Minibinder design against thioredoxin from Ditylenchus dipsaci

The target is thioredoxin from Ditylenchus dipsaci, and the sequence shown may be one domain of it. The binder is a 71-residue minibinder.

Target sequence: MVVLEPKDTDEFEKILKNASKSKQMVVVDFFATWCGPCRMMGPKFHKMAEQYAEMIFVKLDVEEHEELVGEYDVKVMPTFVFIKNNDQVEMIEGNNEADLRAALEKHHK

Starting binder sequence: DEADEEVFKLSREDYDVVEAFAKKNGLKFVVERVSKLGNIFVTVRSRKLRRFTRRHLRLMRRLRRLLRRRR

Folding the sequences together gives this model.
Amino acid sequence: MVVLEPKDTDEFEKILKNASKSKQMVVVDFFATWCGPCRMMGPKFHKMAEQYAEMIFVKLDVEEHEELVGEYDVKVMPTFVFIKNNDQVEMIEGNNEADLRAALEKHHK
Amino acid sequence: DEADEEVFKLSREDYDVVEAFAKKNGLKFVVERVSKLGNIFVTVRSRKLRRFTRRHLRLMRRLRRLLRRRR
Repeated sequence: MVVLEPKDTDEFEKILKNASKSKQMVVVDFFATWCGPCRMMGPKFHKMAEQYAEMIFVKLDVEEHEELVGEYDVKVMPTFVFIKNNDQVEMIEGNNEADLRAALEKHHK
Repeated sequence: DEADEEVFKLSREDYDVVEAFAKKNGLKFVVERVSKLGNIFVTVRSRKLRRFTRRHLRLMRRLRRLLRRRR
């Protein structure tokens, strides 16, 4: 519930549409289950979702969402994308927790 | 903890670039997956897993920038 896992692009686009109407930031974690850095960041992402409850947190498995991986030009795992009003406003590549937290604080208001 | 490895999603064209970069800089290059769409998932890391250097970290950042400039 705190972190959403849409099954396909249509579900993800509905999340973006609803978030845009509510003027909420969407934070997306592009991950792979076999990716070591992704597994390190996963629990931290869930804790951040509890901490920034007014933002919408989404996890997308890159093997299940290759259309979205292409659309957001994801090249590194994990990659965190911040989306406001259907626009990408920030991208954090790798297991860079400090940069991810800084982006959350920057957009938390 | 994971500063000594990076995981990349590569096109076939980017694969050759990253492989060459890894060889030139003495980095371990491991193919993890090839997707149905032909994307190649690769881990690049230092050969000495328990040691980091500032050089290793700079190499990873340089690699990320190199991939961004190709698109």

Every structure here is modelled, and every outcome is a computer's estimate from the modelled interface; nothing has been measured.

The first design makes one substitution in the starting binder, L67→A. L67 sits on the binder's second helix, where it only grazes the target's K75. Model says L67→A weakens the interface with the target, a plain predicted loss, and the starting binder stays the running best. The variant has no reliably placed interface, so its new contacts can't be read. Alanine offers less greasy surface than leucine, which may matter, but so light a contact doesn't explain the result by itself.

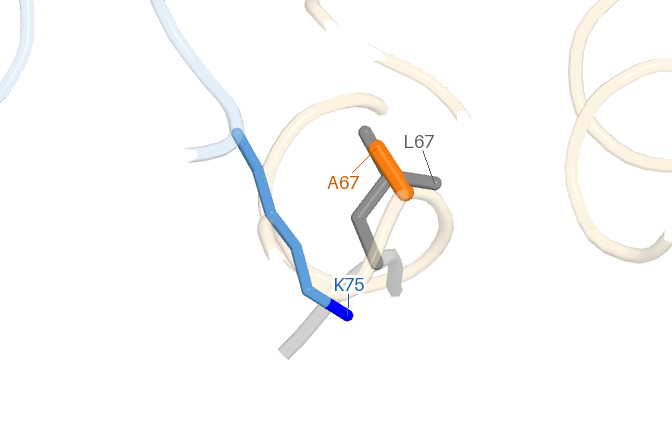
L67→A beside the target's K75, with the old side chain in gray, the new one orange and the target blue, laid onto the earlier design's pose. Throughout, dashed lines are the polar contacts of just the one model drawn; the description keeps to bonds found in a majority of the models.

Next comes V7→F, on the binder's first strand. V7 lies against the target's W34, C35, P37 and M77, and its backbone pairs with that of M77. Relative to the running best, V7→F is predicted to make the binder a poorer binder of the target, so V7 stays. The model can't place this variant dependably either. A likely reason is size: phenylalanine is much bulkier than valine, and V7 already touches four target residues.

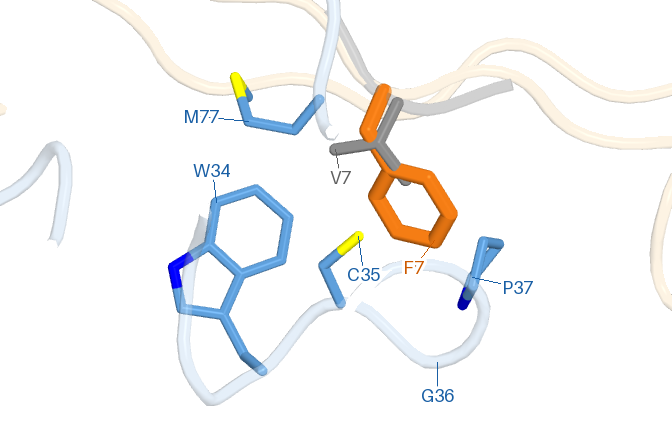
V7→F near the target's W34, C35, G36, P37 and M77.

The third design substitutes K9→R, also on the first strand. K9 rests on the target's V69 and K75, its side chain hydrogen-bonds to the backbone of V74, and its own backbone pairs with K75. In the K9→R variant, the bond with the target is predicted to be far stronger than in the running best, and R9 is carried forward. Arginine keeps all of those contacts and adds a salt bridge to the target's D73. That extra pairing of opposite charges probably contributes.

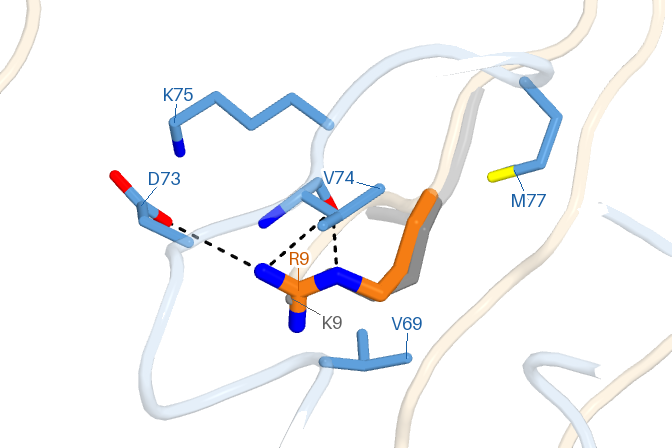
K9→R among the target's V69, D73, V74, K75 and M77.

F41→R changes the binder's third strand. F41 lies on the target's W34, V62 and M77, a mostly greasy patch. Model says F41→R greatly weakens the interface with the target, so F41 is kept. No trustworthy placement comes out for the variant. The simplest inference is that a charged side chain suits this patch badly, where an aromatic ring had been in contact with nonpolar neighbors.

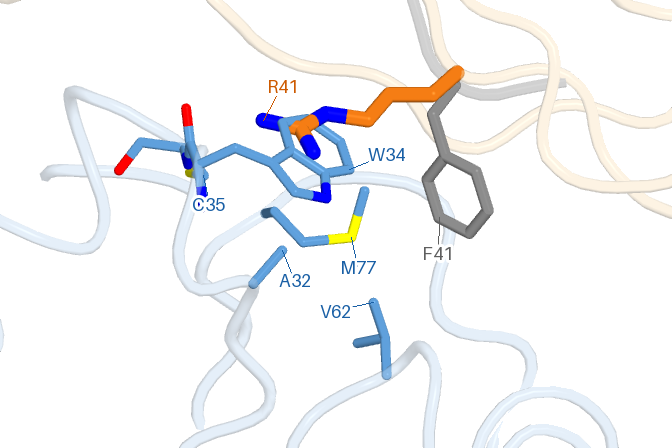
F41→R near the target's A32, W34, C35, V62 and M77, laid onto the earlier design's pose.

The next design combines E2→Q, E5→D and F41→L. In the running best, E2 touches the target's M40, E5 touches P37, and F41 covers W34, V62 and M77. Relative to the running best, the trio is predicted to make a poorer binder of the target, and none of it is kept. Q2 now only skims G36 and P37, D5 still meets P37, and L41 reaches W34 and E63 but loses V62 and M77. R9 also loses its links to D73 and to the backbone of V74. The smaller L41 may cover the patch less well, though the three changes can't be separated.

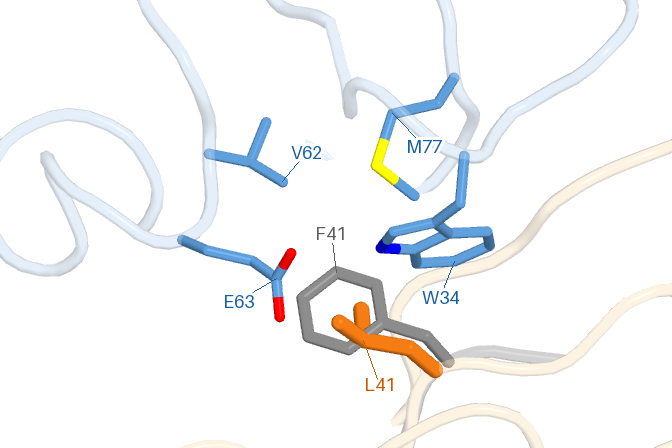
F41→L near the target's W34, V62, E63 and M77.

D14→E, S35→M and L37→I are tried together. D14, on the binder's first helix, forms a salt bridge with the target's K75; S35, on the second strand, hydrogen-bonds to E66; L37, in a loop, rests on E66. In the D14→E, S35→M, L37→I variant, the bond with the target is predicted to be far weaker than in the running best, which stands. E14 keeps its salt bridge, M35 lies against E63 and E66, I37 loses steady contact, and the whole binder shifts. Trading a polar serine for greasy methionine beside two acidic residues is a plausible part of the problem, but the edits came as a set.

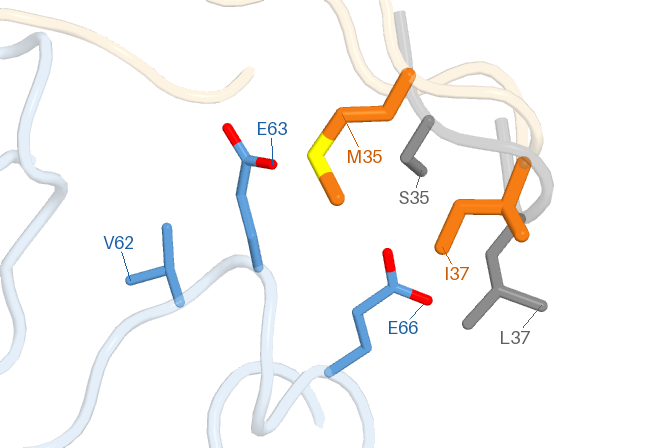
S35→M and L37→I near the target's V62, E63 and E66.

E5→W is made alone. E5, on the first strand, touches the target's P37. Model says E5→W leaves the interface with the target intact, with no clear predicted gain or loss, and E5 is retained. W5 covers P37 and also reaches G36. The larger aromatic surface evidently fits here, yet the added contact brings no predicted advantage.

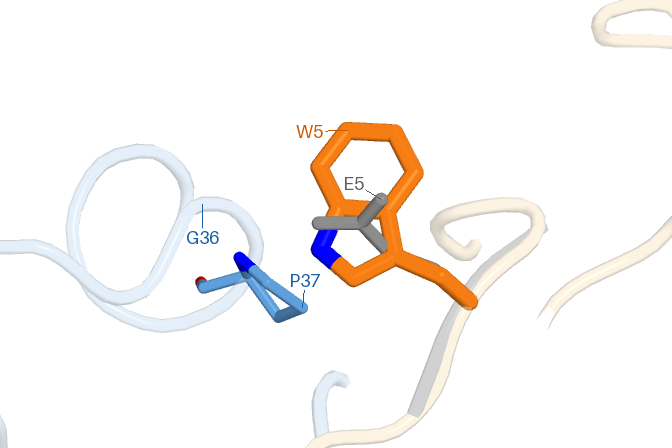
E5→W beside the target's G36 and P37.

A3→S, R9→L and L37→R are then combined. A3 barely meets the target's N95, R9 holds V69, K75, D73 and the backbone of V74, and L37 rests on E66. Relative to the running best, the combination is predicted to make an equivalent binder of the target, so it isn't carried forward. L9 gives up the salt bridge to D73 but keeps its backbone pairing with K75 and gains M77. R37 spreads over the acidic E66 and E67, a sensible match of charge that may offset what is lost at position 9.

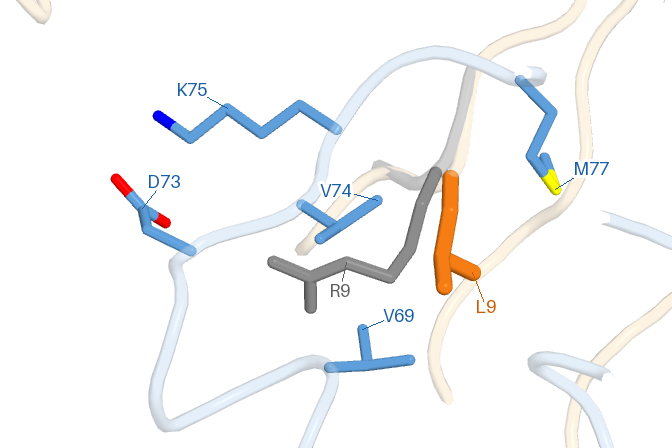
R9→L near the target's V69, D73, V74, K75 and M77.

Another set brings in E2→Y, R9→Y and R68→Q. E2 touches the target's M40; R9 has the contacts just described; R68, on the second helix, forms salt bridges with D73 and E93 and rests on K75. In the E2→Y, R9→Y, R68→Q variant, the bond with the target is predicted to be stronger than in the running best, and all three are carried forward. Y2 spreads over G36, P37 and M40. Y9 gains E66 while keeping V69, K75 and the backbone pairing, and Q68 retains a hydrogen bond to E93. Tyrosine's mix of aromatic surface and polar hydroxyl probably suits these mixed surroundings, though no single edit can claim the gain.

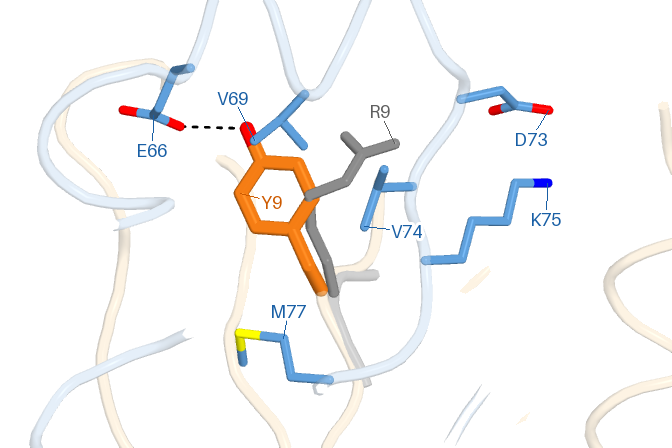
R9→Y among the target's E66, V69, D73, V74, K75 and M77.

F8→V, S35→Y and L37→N follow as a group. F8, on the first strand, lies on the target's V76, while S35 and the backbone of L37 both hydrogen-bond to E66. Model says F8→V, S35→Y, L37→N greatly weakens the interface with the target, and the running best is unchanged. No contacts can be read with confidence. Valine offers less surface to V76, and tyrosine is far larger than serine; either could hurt, and the data don't say which does.

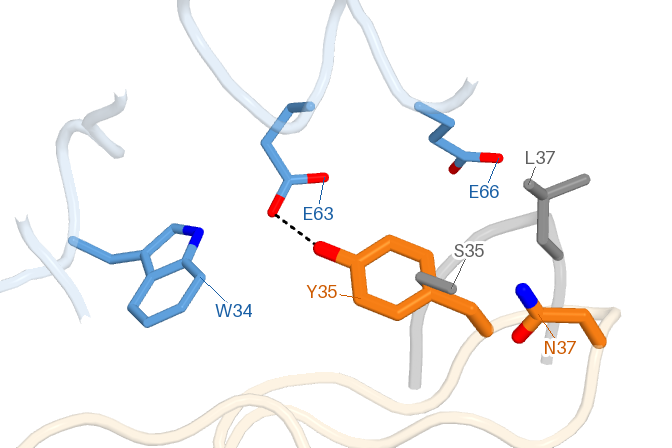
S35→Y and L37→N near the target's W34, E63 and E66.

Y2→H, S35→R and R71→D come next. Y2 covers the target's G36, P37 and M40, S35 hydrogen-bonds to E66, and R71, at the binder's tail, lies against K75 despite their like charges. Relative to the running best, this set is predicted to make an equivalent binder of the target and is set aside. H2 keeps G36 and M40, and R35 forms salt bridges with E63 and E66. D71 has no steady contact, Y9 loses E66, and D14 loses K75. The new charge pairs at position 35 may be balancing losses elsewhere.

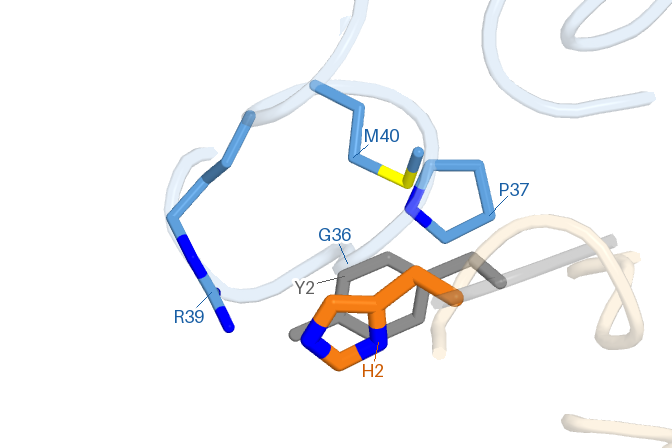
Y2→H near the target's G36, P37, R39 and M40.

The next trio is E5→N, E32→L and L67→I. E5 touches the target's P37; E32, on the second strand, lies on W34; the backbone of L67 hydrogen-bonds to K75. In the E5→N, E32→L, L67→I variant, the bond with the target is predicted to be weaker than in the running best, so the earlier residues stay. N5 hardly reaches P37, and V7 loses P37 as well. L32 still covers W34, and I67 keeps its backbone bond and leans on K75. Thinner cover over P37 is the visible loss, though it may not be the whole cause.

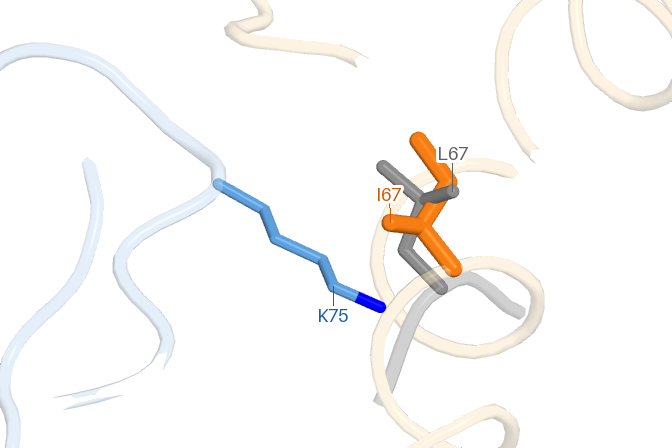
L67→I beside the target's K75.

D14→Y, K36→Y and F41→M are tested together. D14 pairs with the target's K75, the backbone of K36 hydrogen-bonds to E66, and F41 covers W34, V62, E63 and M77. Model says D14→Y, K36→Y, F41→M greatly weakens the interface with the target, and the running best holds. Y14 rests on K75 without the salt bridge, Y36 only brushes E66, and M41 keeps W34 and E63 but loses V62 and M77. Losing opposite-charge pairing and aromatic cover at once fits the drop, without dividing the blame.

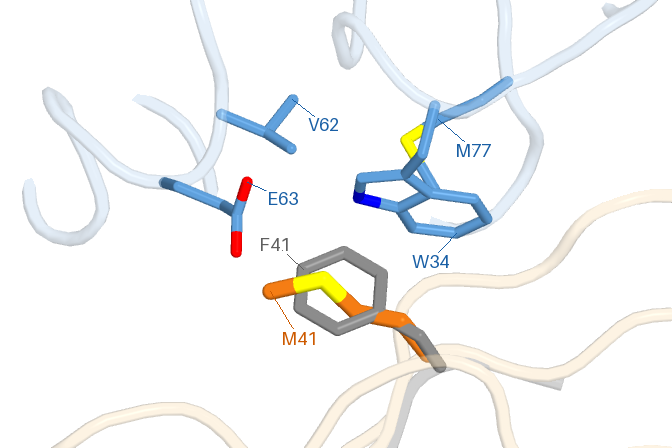
F41→M near the target's W34, V62, E63 and M77.

V7→I, R33→A and R64→Q form the next design. V7 fills its place against the target's W34, C35, P37 and M77; R33, on the second strand, lies on W34 and forms a salt bridge with E63; R64, on the second helix, rests on E93. Relative to the running best, the set is predicted to make a far poorer binder of the target and is dropped. Its placement is too uncertain to read contacts. Two arginines facing acidic residues are lost together, a plausible cause, while isoleucine's extra bulk may add to it.

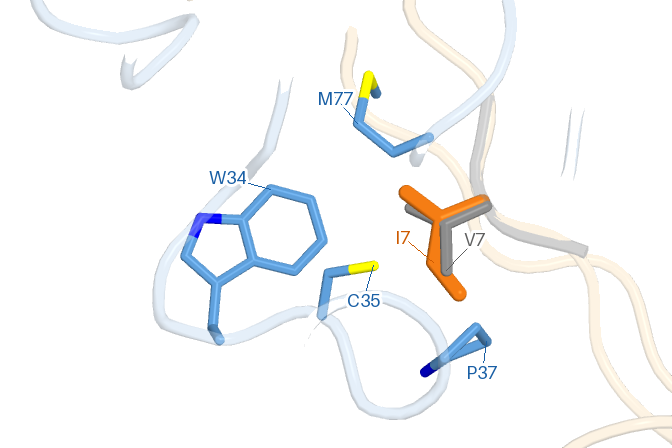
V7→I near the target's W34, C35, P37 and M77.

L37→K is tried alone. L37 rests on the target's E66, and its backbone hydrogen-bonds there. In the L37→K variant, the bond with the target is predicted to be as strong as in the running best, so L37 remains for now. K37 keeps both contacts. A positive charge is at home beside an acidic residue, but by itself it brings no clear predicted gain.

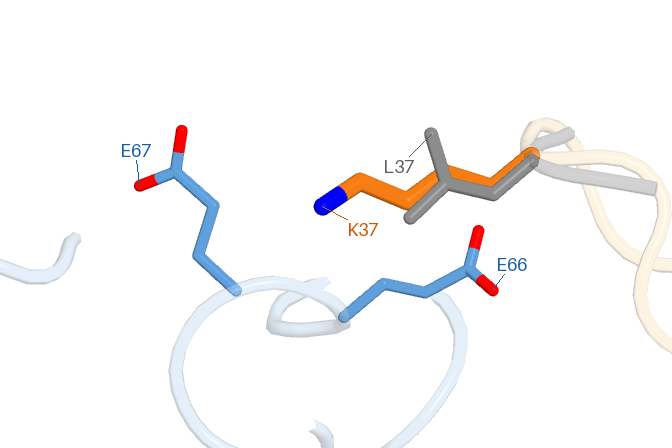
L37→K alone, near the target's E66 and E67.

E6→A, F8→W and E32→Q are combined. E6, on the first strand, skims the target's V76 and G94; F8 lies on V76; E32 lies on W34. Model says E6→A, F8→W, E32→Q weakens the interface with the target, and none is kept. W8 and Q32 hold their neighbors, but A6 loses steady contact. V7 no longer reaches P37, and the links from D14 and L67 to K75 go too, despite a new salt bridge from R64 to E93. These scattered losses fit the result without singling out an edit.

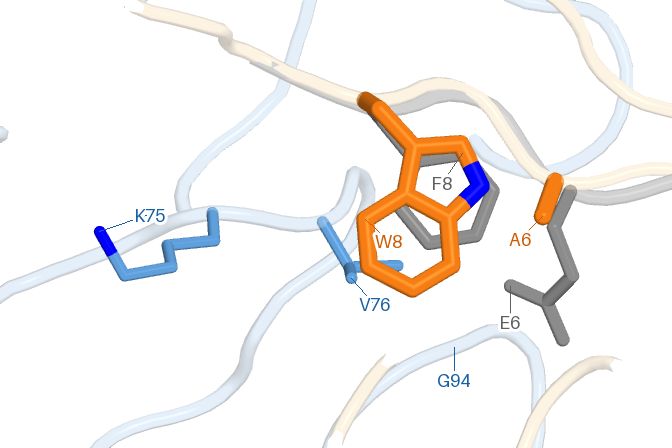
F8→W and E6→A near the target's K75, V76 and G94.

L37→K returns, now with D4→N and S11→N. L37 touches the target's E66 as before; D4 and S11, both in loops, have no steady target contact. Relative to the running best, the trio is predicted to make a better binder of the target, and all three are carried forward. K37 keeps its contacts, N4 and N11 still make none, E6 now rests on V76, and R64 gains a salt bridge to E93. Since L37→K alone is predicted to be neutral, the improvement seems to depend on one or both asparagines, but their contacts don't explain how.

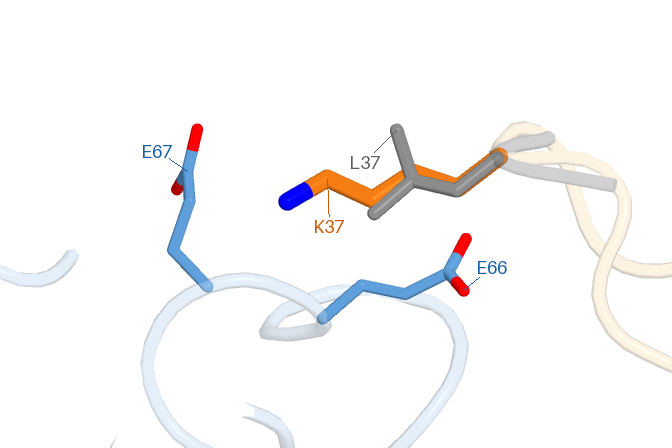
L37→K, made alongside D4→N and S11→N, near the target's E66 and E67.

The last design substitutes D14→S, R33→L and R64→A. D14 forms its salt bridge with the target's K75, R33 lies on W34, and R64 touches V76 and E93, with a salt bridge to E93. In the D14→S, R33→L, R64→A variant, the bond with the target is predicted to be far weaker than in the running best, which stands. The variant's placement is unreliable. Removing three charged side chains, two of them in salt bridges, is a likely reason, though their shares are unknown.

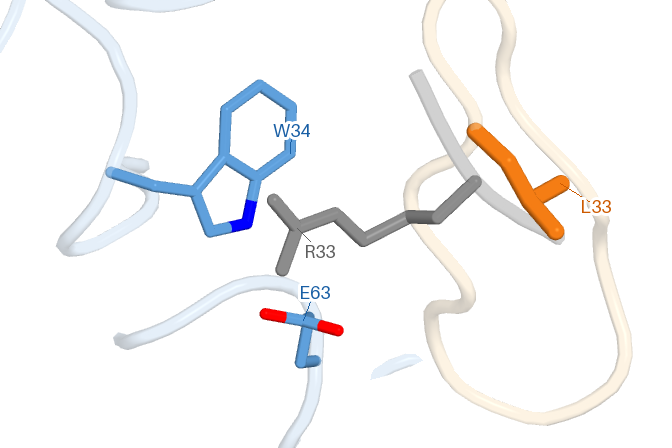
R33→L near the target's W34 and E63, laid onto the earlier design's pose.

The overall best is therefore the design carrying E2→Y, D4→N, K9→Y, S11→N, L37→K and R68→Q relative to the start. It is predicted to bind far better than the starting binder.

Final binder sequence: DYANEEVFYLNREDYDVVEAFAKKNGLKFVVERVSKKGNIFVTVRSRKLRRFTRRHLRLMRRLRRLLQRRR

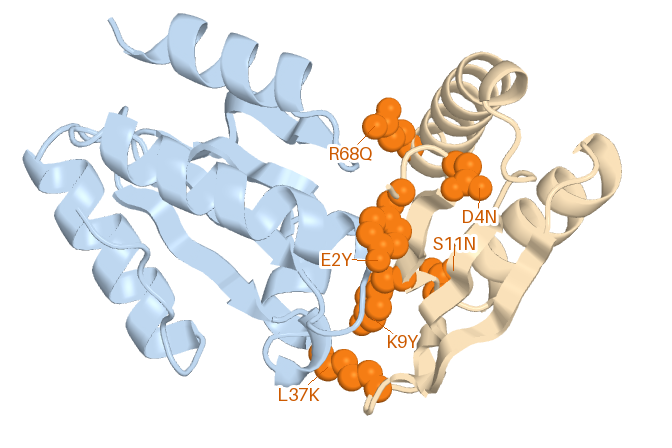
The whole final complex, with the target pale blue, the binder pale orange and the side chains that differ from the start as orange spheres.

Taken together, the predictions favor a binder that covers the target's greasy patch around W34, C35, P37, V62 and M77 with snug nonpolar side chains. Position 41 favors phenylalanine: arginine fails alone, while leucine and methionine appear only in losing sets. Position 7 favors valine, since phenylalanine is predicted worse alone and isoleucine falls within a losing set. At position 2, tyrosine is a reasonable choice beside G36, P37 and M40, with histidine tolerated in one combination. Position 5 accepts tryptophan or glutamate over P37.

Around the target's K75, position 9 does well as arginine or tyrosine. Keeping D14 opposite K75 is prudent, as every set that changes it loses badly, but it is never tested alone. The same caution applies to R33 on W34 and R64 by the acidic E93. Near E63 and E66, position 35 favors serine, or perhaps arginine, over methionine or tyrosine, and position 37 accepts lysine. What to avoid, on these predictions, is charge in the greasy patch, extra bulk at position 7 and the loss of several charged contacts at once. The benefit linked to N4 and N11 is worth keeping, but its cause remains open.